Substitutions in a minibinder against Drosophila Stellate protein CG33237

The target is Stellate protein CG33237 from Drosophila melanogaster.

Target sequence: MSSSQNNNSSWIDWFLGIKGNQFLCRVPTDYVQDTFNQMGLEYFSEILDVILKPVIDSSSGLLYGDEKKWYGMIHARYIRSERGLIAMHRKYMRGDFGSCPNISCDRQNTLPVGLSAVWGKSTVKIHCPRCKSNFHPKSDTQLDGAMFGPSFPDIFFSLLPNLTSPLDDPRT

Starting binder sequence: MTEEELLKEFEKRFKEFAKKLLKKLKGKDEKEAKKIAKKIVYLNLSPYLPFFADDDYKKKIVKKIFKN

A model of the two together, with the target as the first chain:
Amino acid sequence: MSSSQNNNSSWIDWFLGIKGNQFLCRVPTDYVQDTFNQMGLEYFSEILDVILKPVIDSSSGLLYGDEKKWYGMIHARYIRSERGLIAMHRKYMRGDFGSCPNISCDRQNTLPVGLSAVWGKSTVKIHCPRCKSNFHPKSDTQLDGAMFGPSFPDIFFSLLPNLTSPLDDPRT
Amino acid sequence: MTEEELLKEFEKRFKEFAKKLLKKLKGKDEKEAKKIAKKIVYLNLSPYLPFFADDDYKKKIVKKIFKN
């Protein structure tokens, strides 16, 4: 945790602050640093240095533009974890991902989904649990669907009744 | 990390996750809760698919996680 310095914002803080990235949750630094969670992601040690360092010049720390992709792949893993499900549940209850455009669904809150786990295939969609359909989000998000993956709504909605425990109360 | 070390680490981490899942699902029939938990653990391995290409290997990991 920073010691209250004004110039210690990380690449993650900067990235999450970009307009259009509101569907993403913050992946905790300790999750990113855990080598198990980095598994199968090449060049991650170099990317980790960039991701965790303060942003001084956005072009000076880039390696082939890979930081966005690697954060997205870690994010897909994180949102399926216990901490990540709680974080996404809070965002879902706030309506951060928008609502179903089908009038019959009575503004049912939606959840982000990727149509593929493969980077570069499609942009993120919103999934309605009532009509079971995927739609283009109304927001101007350009996030890659692989940041969420195709199985995330199945996991999330299977657990939704159990995410409303007192510790997970979404009233904020 | 060797394949055996990876399997042991997956088993360790996802056994704890599975315990928490089953606790959160306690309002359901026990057989149904276990079925849901196994599905969730299996799907949770999906983001690692480029590293584990074999569905039989994923099923082996899930079996070990729920063996106890």
């Amino acid at each position: 945790m920073s010691s209250s310095q004004n110039n210690n914002s990380s690449w993650i803080d900067w990235f999450l602050g970009i307009k259009g990235n509101q569907f993403l949750c913050r992946v905790p630094t300790d999750y990113v640093q855990d080598t198990f969670n980095q598994m199968g992601l090449e060049y991650f040690s170099e990317i980790l240095d960039v991701i965790l360092k303060p942003v001084i010049d956005s072009s000076s720390g880039l390696l082939y533009g890979d930081e966005k992709k690697w954060y997205g792949m870690i994010h897909a893993r994180y949102i399926r974890s216990e901490r990540g499900l709680i974080a996404m549940h809070r965002k879902y209850m706030r309506g951060d991902f928008g609502s179903c455009p089908n009038i019959s669904c009575d503004r049912q809150n939606t959840l982000p989904v990727g149509l593929s786990a493969v980077w570069g295939k499609s942009t993120v969609k919103i999934h309605c649990p009532r009509c079971k359909s995927n739609f283009h989000p109304k927001s101007d998000t350009q996030l890659d669907g692989a940041m969420f993956g195709p199985s995330f709504p199945d996991i999330f909605f299977s657990l939704l009744p159990n995410l409303t425990s007192p510790l997970d109360d979404p009233r904020t | 990390m060797t394949e055996e070390e990876l399997l042991k680490e997956f088993e360790k981490r996802f056994k704890e996750f599975a315990k928490k899942l089953l606790k959160k699902l306690k309002g359901k029939d026990e057989k149904e809760a276990k079925k849901i938990a196994k599905k969730i653990v299996y799907l949770n391995l999906s983001p690692y698919l480029p590293f584990f290409a074999d569905d039989d290997y994923k099923k082996k990991i899930v079996k070990k996680i729920f063996k106890n």

All structures and binding changes described here are computed predictions, not measurements.

Trial 1 pairs Leu43→Ser with Tyr48→His in the binder's second helix, and the pair is predicted to reduce affinity relative to the starting design. Leu43 rests against target Ser151 and Ile155; serine keeps the Ile155 contact and hydrogen-bonds to target Arg80 and Ser151. Histidine, like the tyrosine it replaces, meets target Phe36 and Arg77. Its smaller, more polar ring may cover them less well, but the effects of the two substitutions cannot be separated. The starting design remains the incumbent, the best design so far.

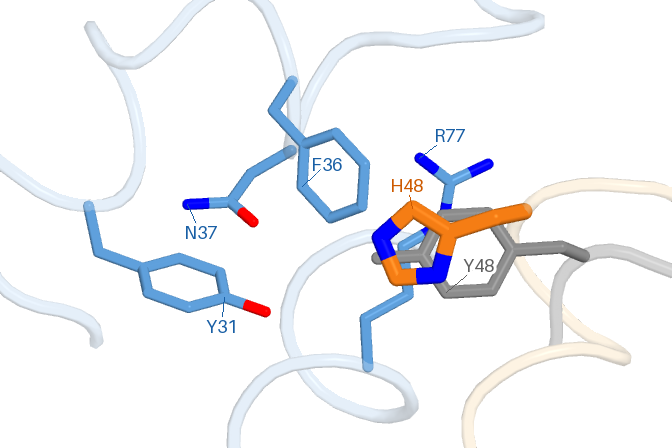
Tyr48→His beside target Tyr31, Phe36, Asn37 and Arg77, with the old side chain in gray, the new one in orange and target residues in blue. Dashes in these pictures mark polar contacts in a single prediction; the text counts only contacts that most of the models share.

Trial 2 concerns Leu6→Ala and Arg13→Ser in the first helix: predicted binding worsens. In the incumbent, Leu6 touches target Met39, while Arg13 forms a salt bridge with target Asp34 and lies against Phe36. The shorter side chains would plausibly give up both nonpolar contact and charge pairing, but the variant cannot be placed reliably on the target, so its contacts are unknown.

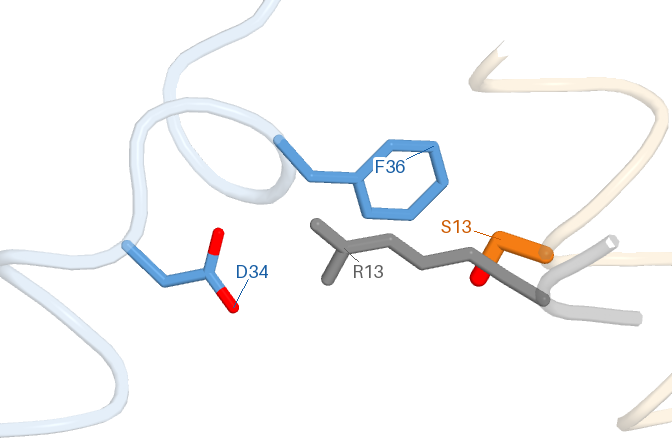
Arg13→Ser with target Asp34 and Phe36.

In trial 3, Ile40→Val, placed in the incumbent's second helix, appears favorable to modelled binding. Both side chains are branched and nonpolar, and both meet target Leu159. Nearby, binder Lys39 gains a hydrogen bond to target Ser158, which suggests that trimming one carbon lets the helix settle more comfortably. Val40 is carried forward.

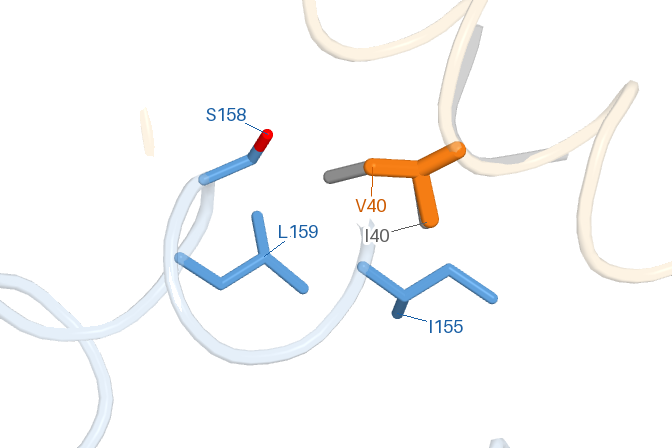
Ile40→Val with target Ile155, Ser158 and Leu159.

Carrying Phe51→Pro in trial 4, the binder is expected to bind about as well as the incumbent. This loop phenylalanine only grazes target Gly40, and proline makes no persistent contact. Although some first-helix contacts rearrange, the ring itself seems to contribute little. The incumbent is retained.

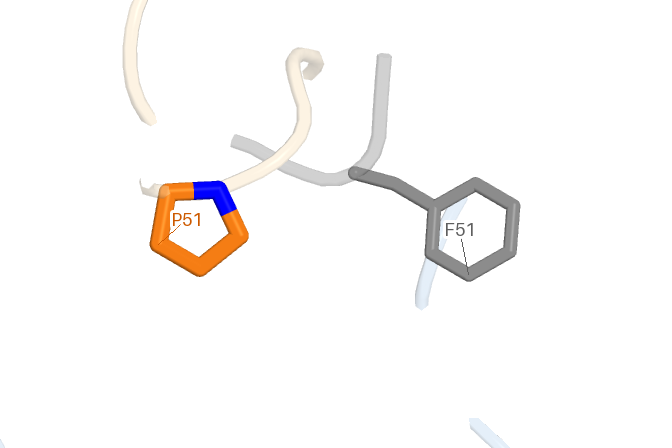
Phe51→Pro, with the old binder superimposed on the new pose and no target residue near enough to draw.

In trial 5, Asn44→Gln is computed to be strongly unfavorable for binding. Asn44, in the second helix, lies against target Arg80 and hydrogen-bonds to its backbone. Glutamine offers the same amide on a longer tether, which may not fit so close to the target's main chain. This explanation is tentative, because the variant's position on the target is uncertain. Asn44 stays.

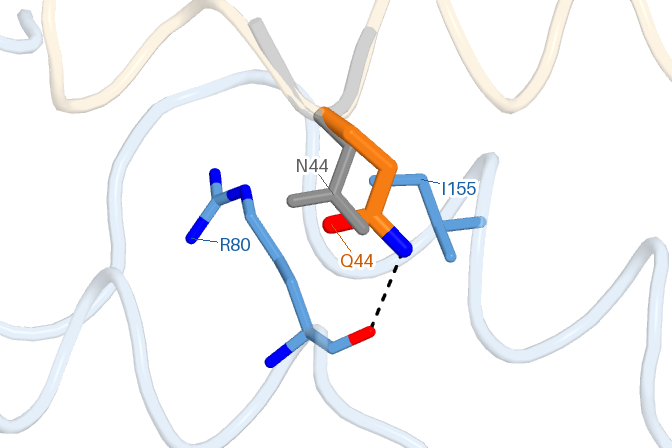
Asn44→Gln with target Arg80 and Ile155.

Trial 6 combines Lys28→Leu with Leu43→Ser and is predicted to enhance affinity over the incumbent. Lys28, in a loop, just brushes target Asn162, and leucine there finds no lasting partner. Ser43 again keeps contact with target Ile155 while hydrogen-bonding to Arg80 and Ser151, so a small hydroxyl group seems suited to this partly polar patch. Binder Lys39 also gains a salt bridge with target Asp154. The contrast with trial 1 casts suspicion on His48, although the backgrounds differ and neither trial isolates Ser43. Both Leu28 and Ser43 enter the incumbent.

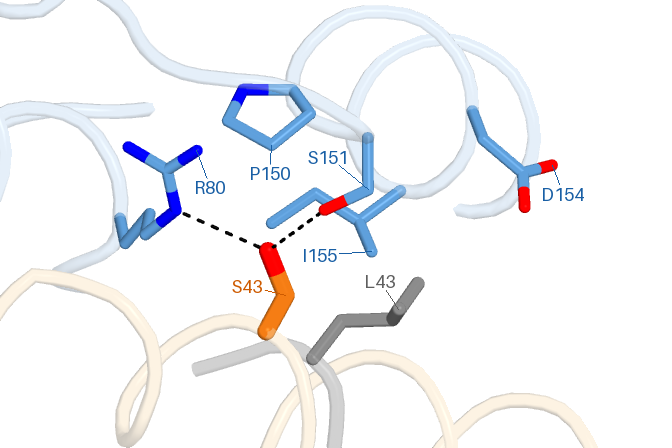
Leu43→Ser among target Arg80, Ser151, Asp154 and Ile155.

Trial 7 turns to Phe10→Trp and Pro47→Gln: modelled binding weakens. In the first helix, Phe10 touches target Phe36 and Met39, whereas the bulkier tryptophan reaches only Met39. In the second, glutamine keeps proline's contacts with target Arg77 and Arg80 but loses Ala76. Either an oversized ring or a polar amide beside that alanine's methyl group could be responsible, and neither substitution is kept.

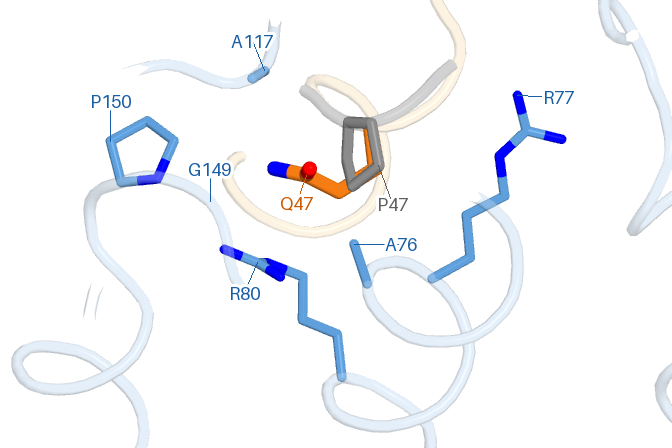
Pro47→Gln with nearby target residues, including Ala76, Arg77 and Arg80.

In trial 8, Lys20→Tyr, Lys24→Ile and Phe51→Tyr together seem inconsequential for predicted binding. In the first helix, position 20 moves from target Asp168 to Glu82. Position 24 gives up a salt bridge with target Glu82 and a hydrogen bond to the Ser165 backbone, and instead nestles against Leu159 and Asn162. Binder Tyr51 has no stable contact. Gains and losses may cancel, though the whole binder shifts, obscuring individual effects. The incumbent stands.

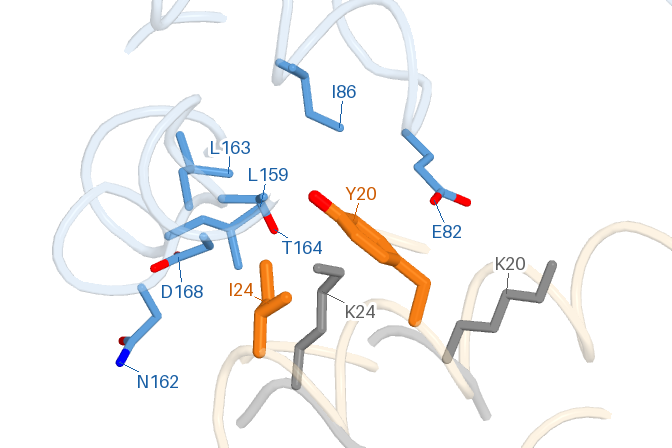
Lys24→Ile and Lys20→Tyr with target residues including Glu82, Leu159, Asn162 and Asp168.

With Glu9→Arg in trial 9, the binder is expected to bind less well than the incumbent. Glu9, in the first helix, lies against target Phe36; the longer, oppositely charged arginine meets Met39 instead. Binder Leu49 and Phe51 lose contacts, while Tyr48 gains some. The rearrangement may spoil the fit around target Phe36 and Met39, but the contacts do not show whether charge is the cause. Glu9 is kept.

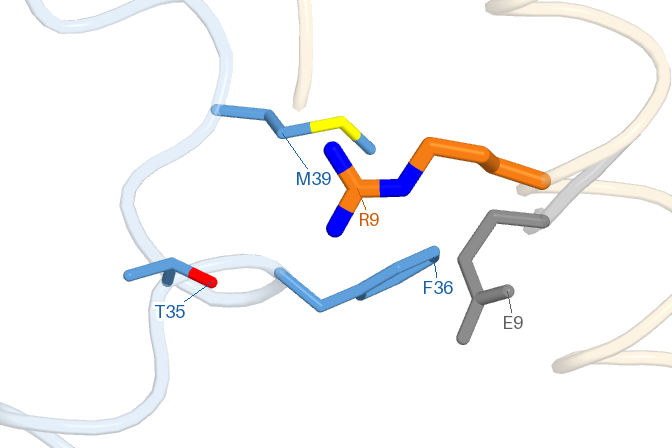
Glu9→Arg with target Thr35, Phe36 and Met39.

In trial 10, Lys20→Arg with Lys35→Arg is unfavorable for computed binding. Arg20 trades contact with target Asp168 for a salt bridge with Glu82, while position 35, in the second helix, has no steady partner before or after. Binder Glu9 and Phe10 lose their respective contacts with target Phe36 and Met39. These losses may outweigh the new bridge, since water competes well for surface charges. Both lysines remain.

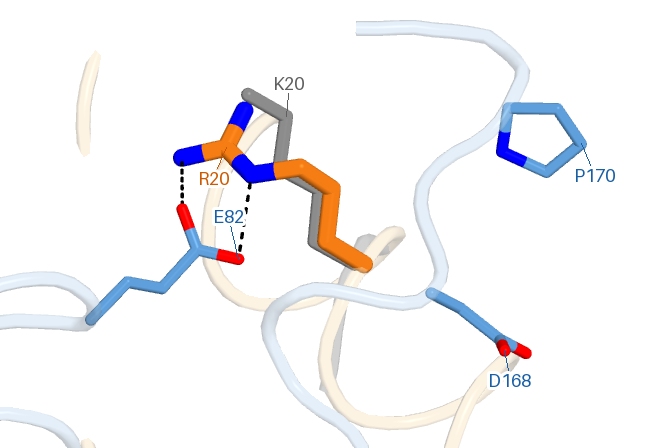
Lys20→Arg with target Glu82, Asp168 and Pro170.

In trial 11, Phe10→Met is predicted to enhance affinity slightly over the incumbent. Methionine stays against target Phe36 but lets go of Met39, which binder Met1 now touches. Binder Phe17 gains contact with target Ser81, and binder Tyr48 with target Phe36, while some contacts around target Arg80 lapse. A flexible nonpolar chain may accommodate its neighbors a little better than a rigid ring. Met10 is carried forward.

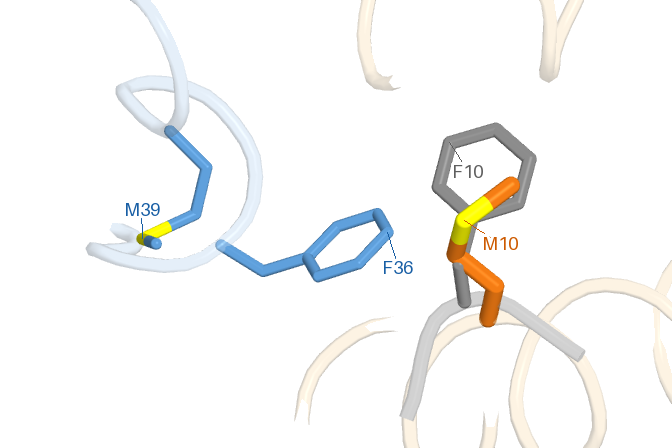
Phe10→Met with target Phe36 and Met39.

The substitution in trial 12 is Leu21→Val, in the first helix: predicted binding worsens greatly. Both residues touch target Leu159, so that contact alone does not explain the change. Valine is shorter and less favorable in a helix, and it may disturb how this helix sits. Consistent with that, binder Met1, Glu9 and Phe17 all lose target contacts, although Lys24 gains a salt bridge with target Asp168. Leu21 stays.

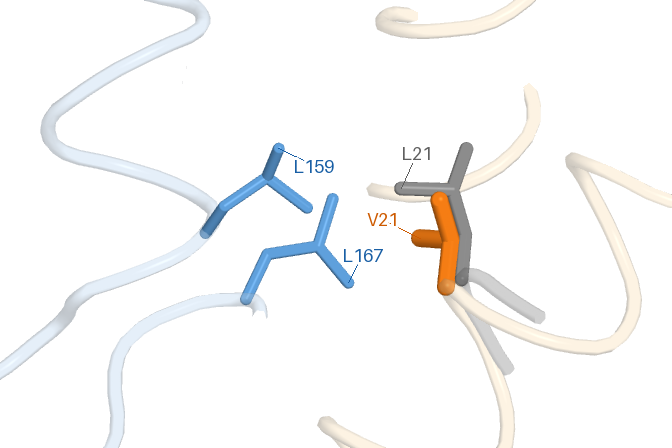
Leu21→Val with target Leu159 and Leu167.

In trial 13, Phe17→Gln, placed in the incumbent's first helix, appears unfavorable to modelled binding. The phenylalanine ring lies across target Ser81 and Glu82, whereas glutamine only skims Arg80. Even polar target residues present a surface to pack against, and a broad ring probably covers it better than a flexible amide. The incumbent is unchanged.

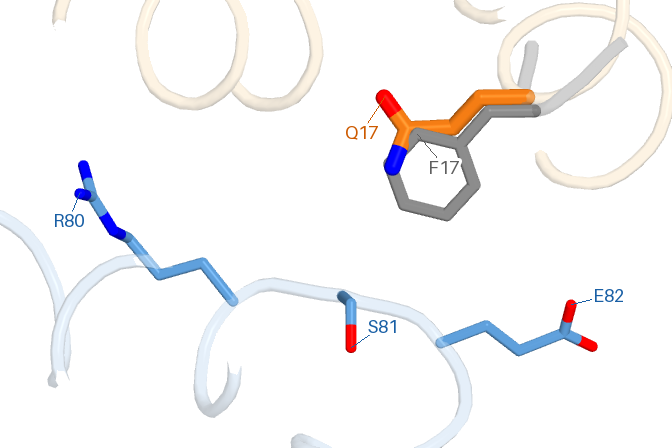
Phe17→Gln with target Arg80, Ser81 and Glu82.

Carrying Leu6→Met, Ser46→Glu and Pro47→Val in trial 14, the binder is predicted to bind better than the incumbent. In the first helix, Leu6 scarcely reaches target Phe36, while methionine settles against Met39. In the second, Ser46 has no regular partner, but the longer glutamate hydrogen-bonds to target Ser151. Valine keeps proline's contact with target Arg77, hydrogen-bonds to it through the binder backbone, and adds packing against Ala76 and Arg80. Removing proline may also regularize the helix. Binder Asn44 loses its hydrogen bond but still touches target Arg80. No single substitution can be credited, and all three are kept.

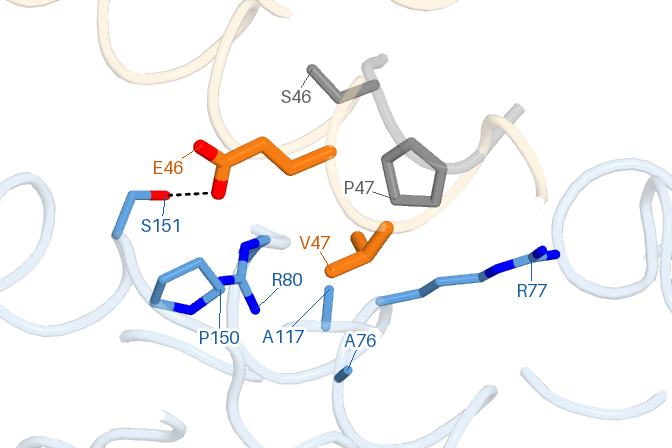
Pro47→Val and Ser46→Glu with target residues including Ala76, Arg77, Arg80 and Ser151.

The best design overall carries Leu6→Met, Phe10→Met, Lys28→Leu, Ile40→Val, Leu43→Ser, Ser46→Glu and Pro47→Val. It is predicted to bind far better than the starting design, and its interface is modelled with confidence.

Final binder sequence: MTEEEMLKEMEKRFKEFAKKLLKKLKGLDEKEAKKIAKKVVYSNLEVYLPFFADDDYKKKIVKKIFKN

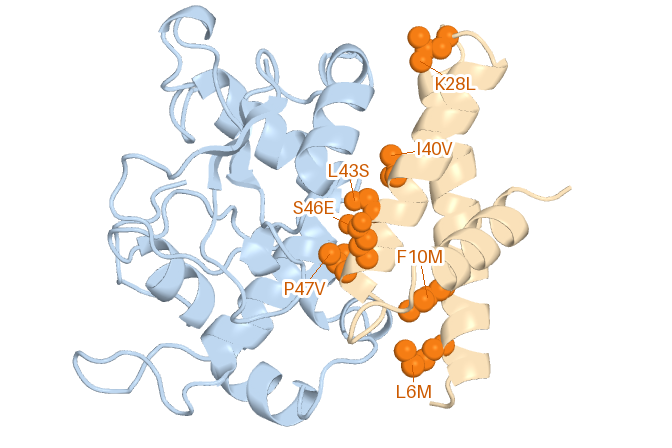
The whole final complex, with the target in pale blue, the binder in pale orange and side chains that differ from the start as orange spheres.

Against this target, the predictions favor a binder that covers two nonpolar patches and makes well-fitted polar contacts between them. Around target Phe36 and Met39, they favor flexible nonpolar methionines at binder positions 6 and 10, alongside Glu9, Phe14 and Tyr48, with Arg13 pairing with target Asp34. Around target Ile155 and Leu159, aliphatic size matters: valine is preferred at binder position 40 and leucine at 21. In between, at target Ala76, Arg77, Arg80, Ser81 and Ser151, the favored binder offers an aromatic ring at 17, a short amide at 44, a small hydroxyl at 43, a carboxylate at 46 and a compact nonpolar group at 47. The last three, like Met6, are supported only in combinations, and loop position 51 seems to matter little. The predictions argue against lengthening Asn44, shortening Leu21, exchanging the Phe17 ring for an amide, placing arginine at position 9, or gaining a peripheral salt bridge at the expense of packing on target Phe36 and Met39.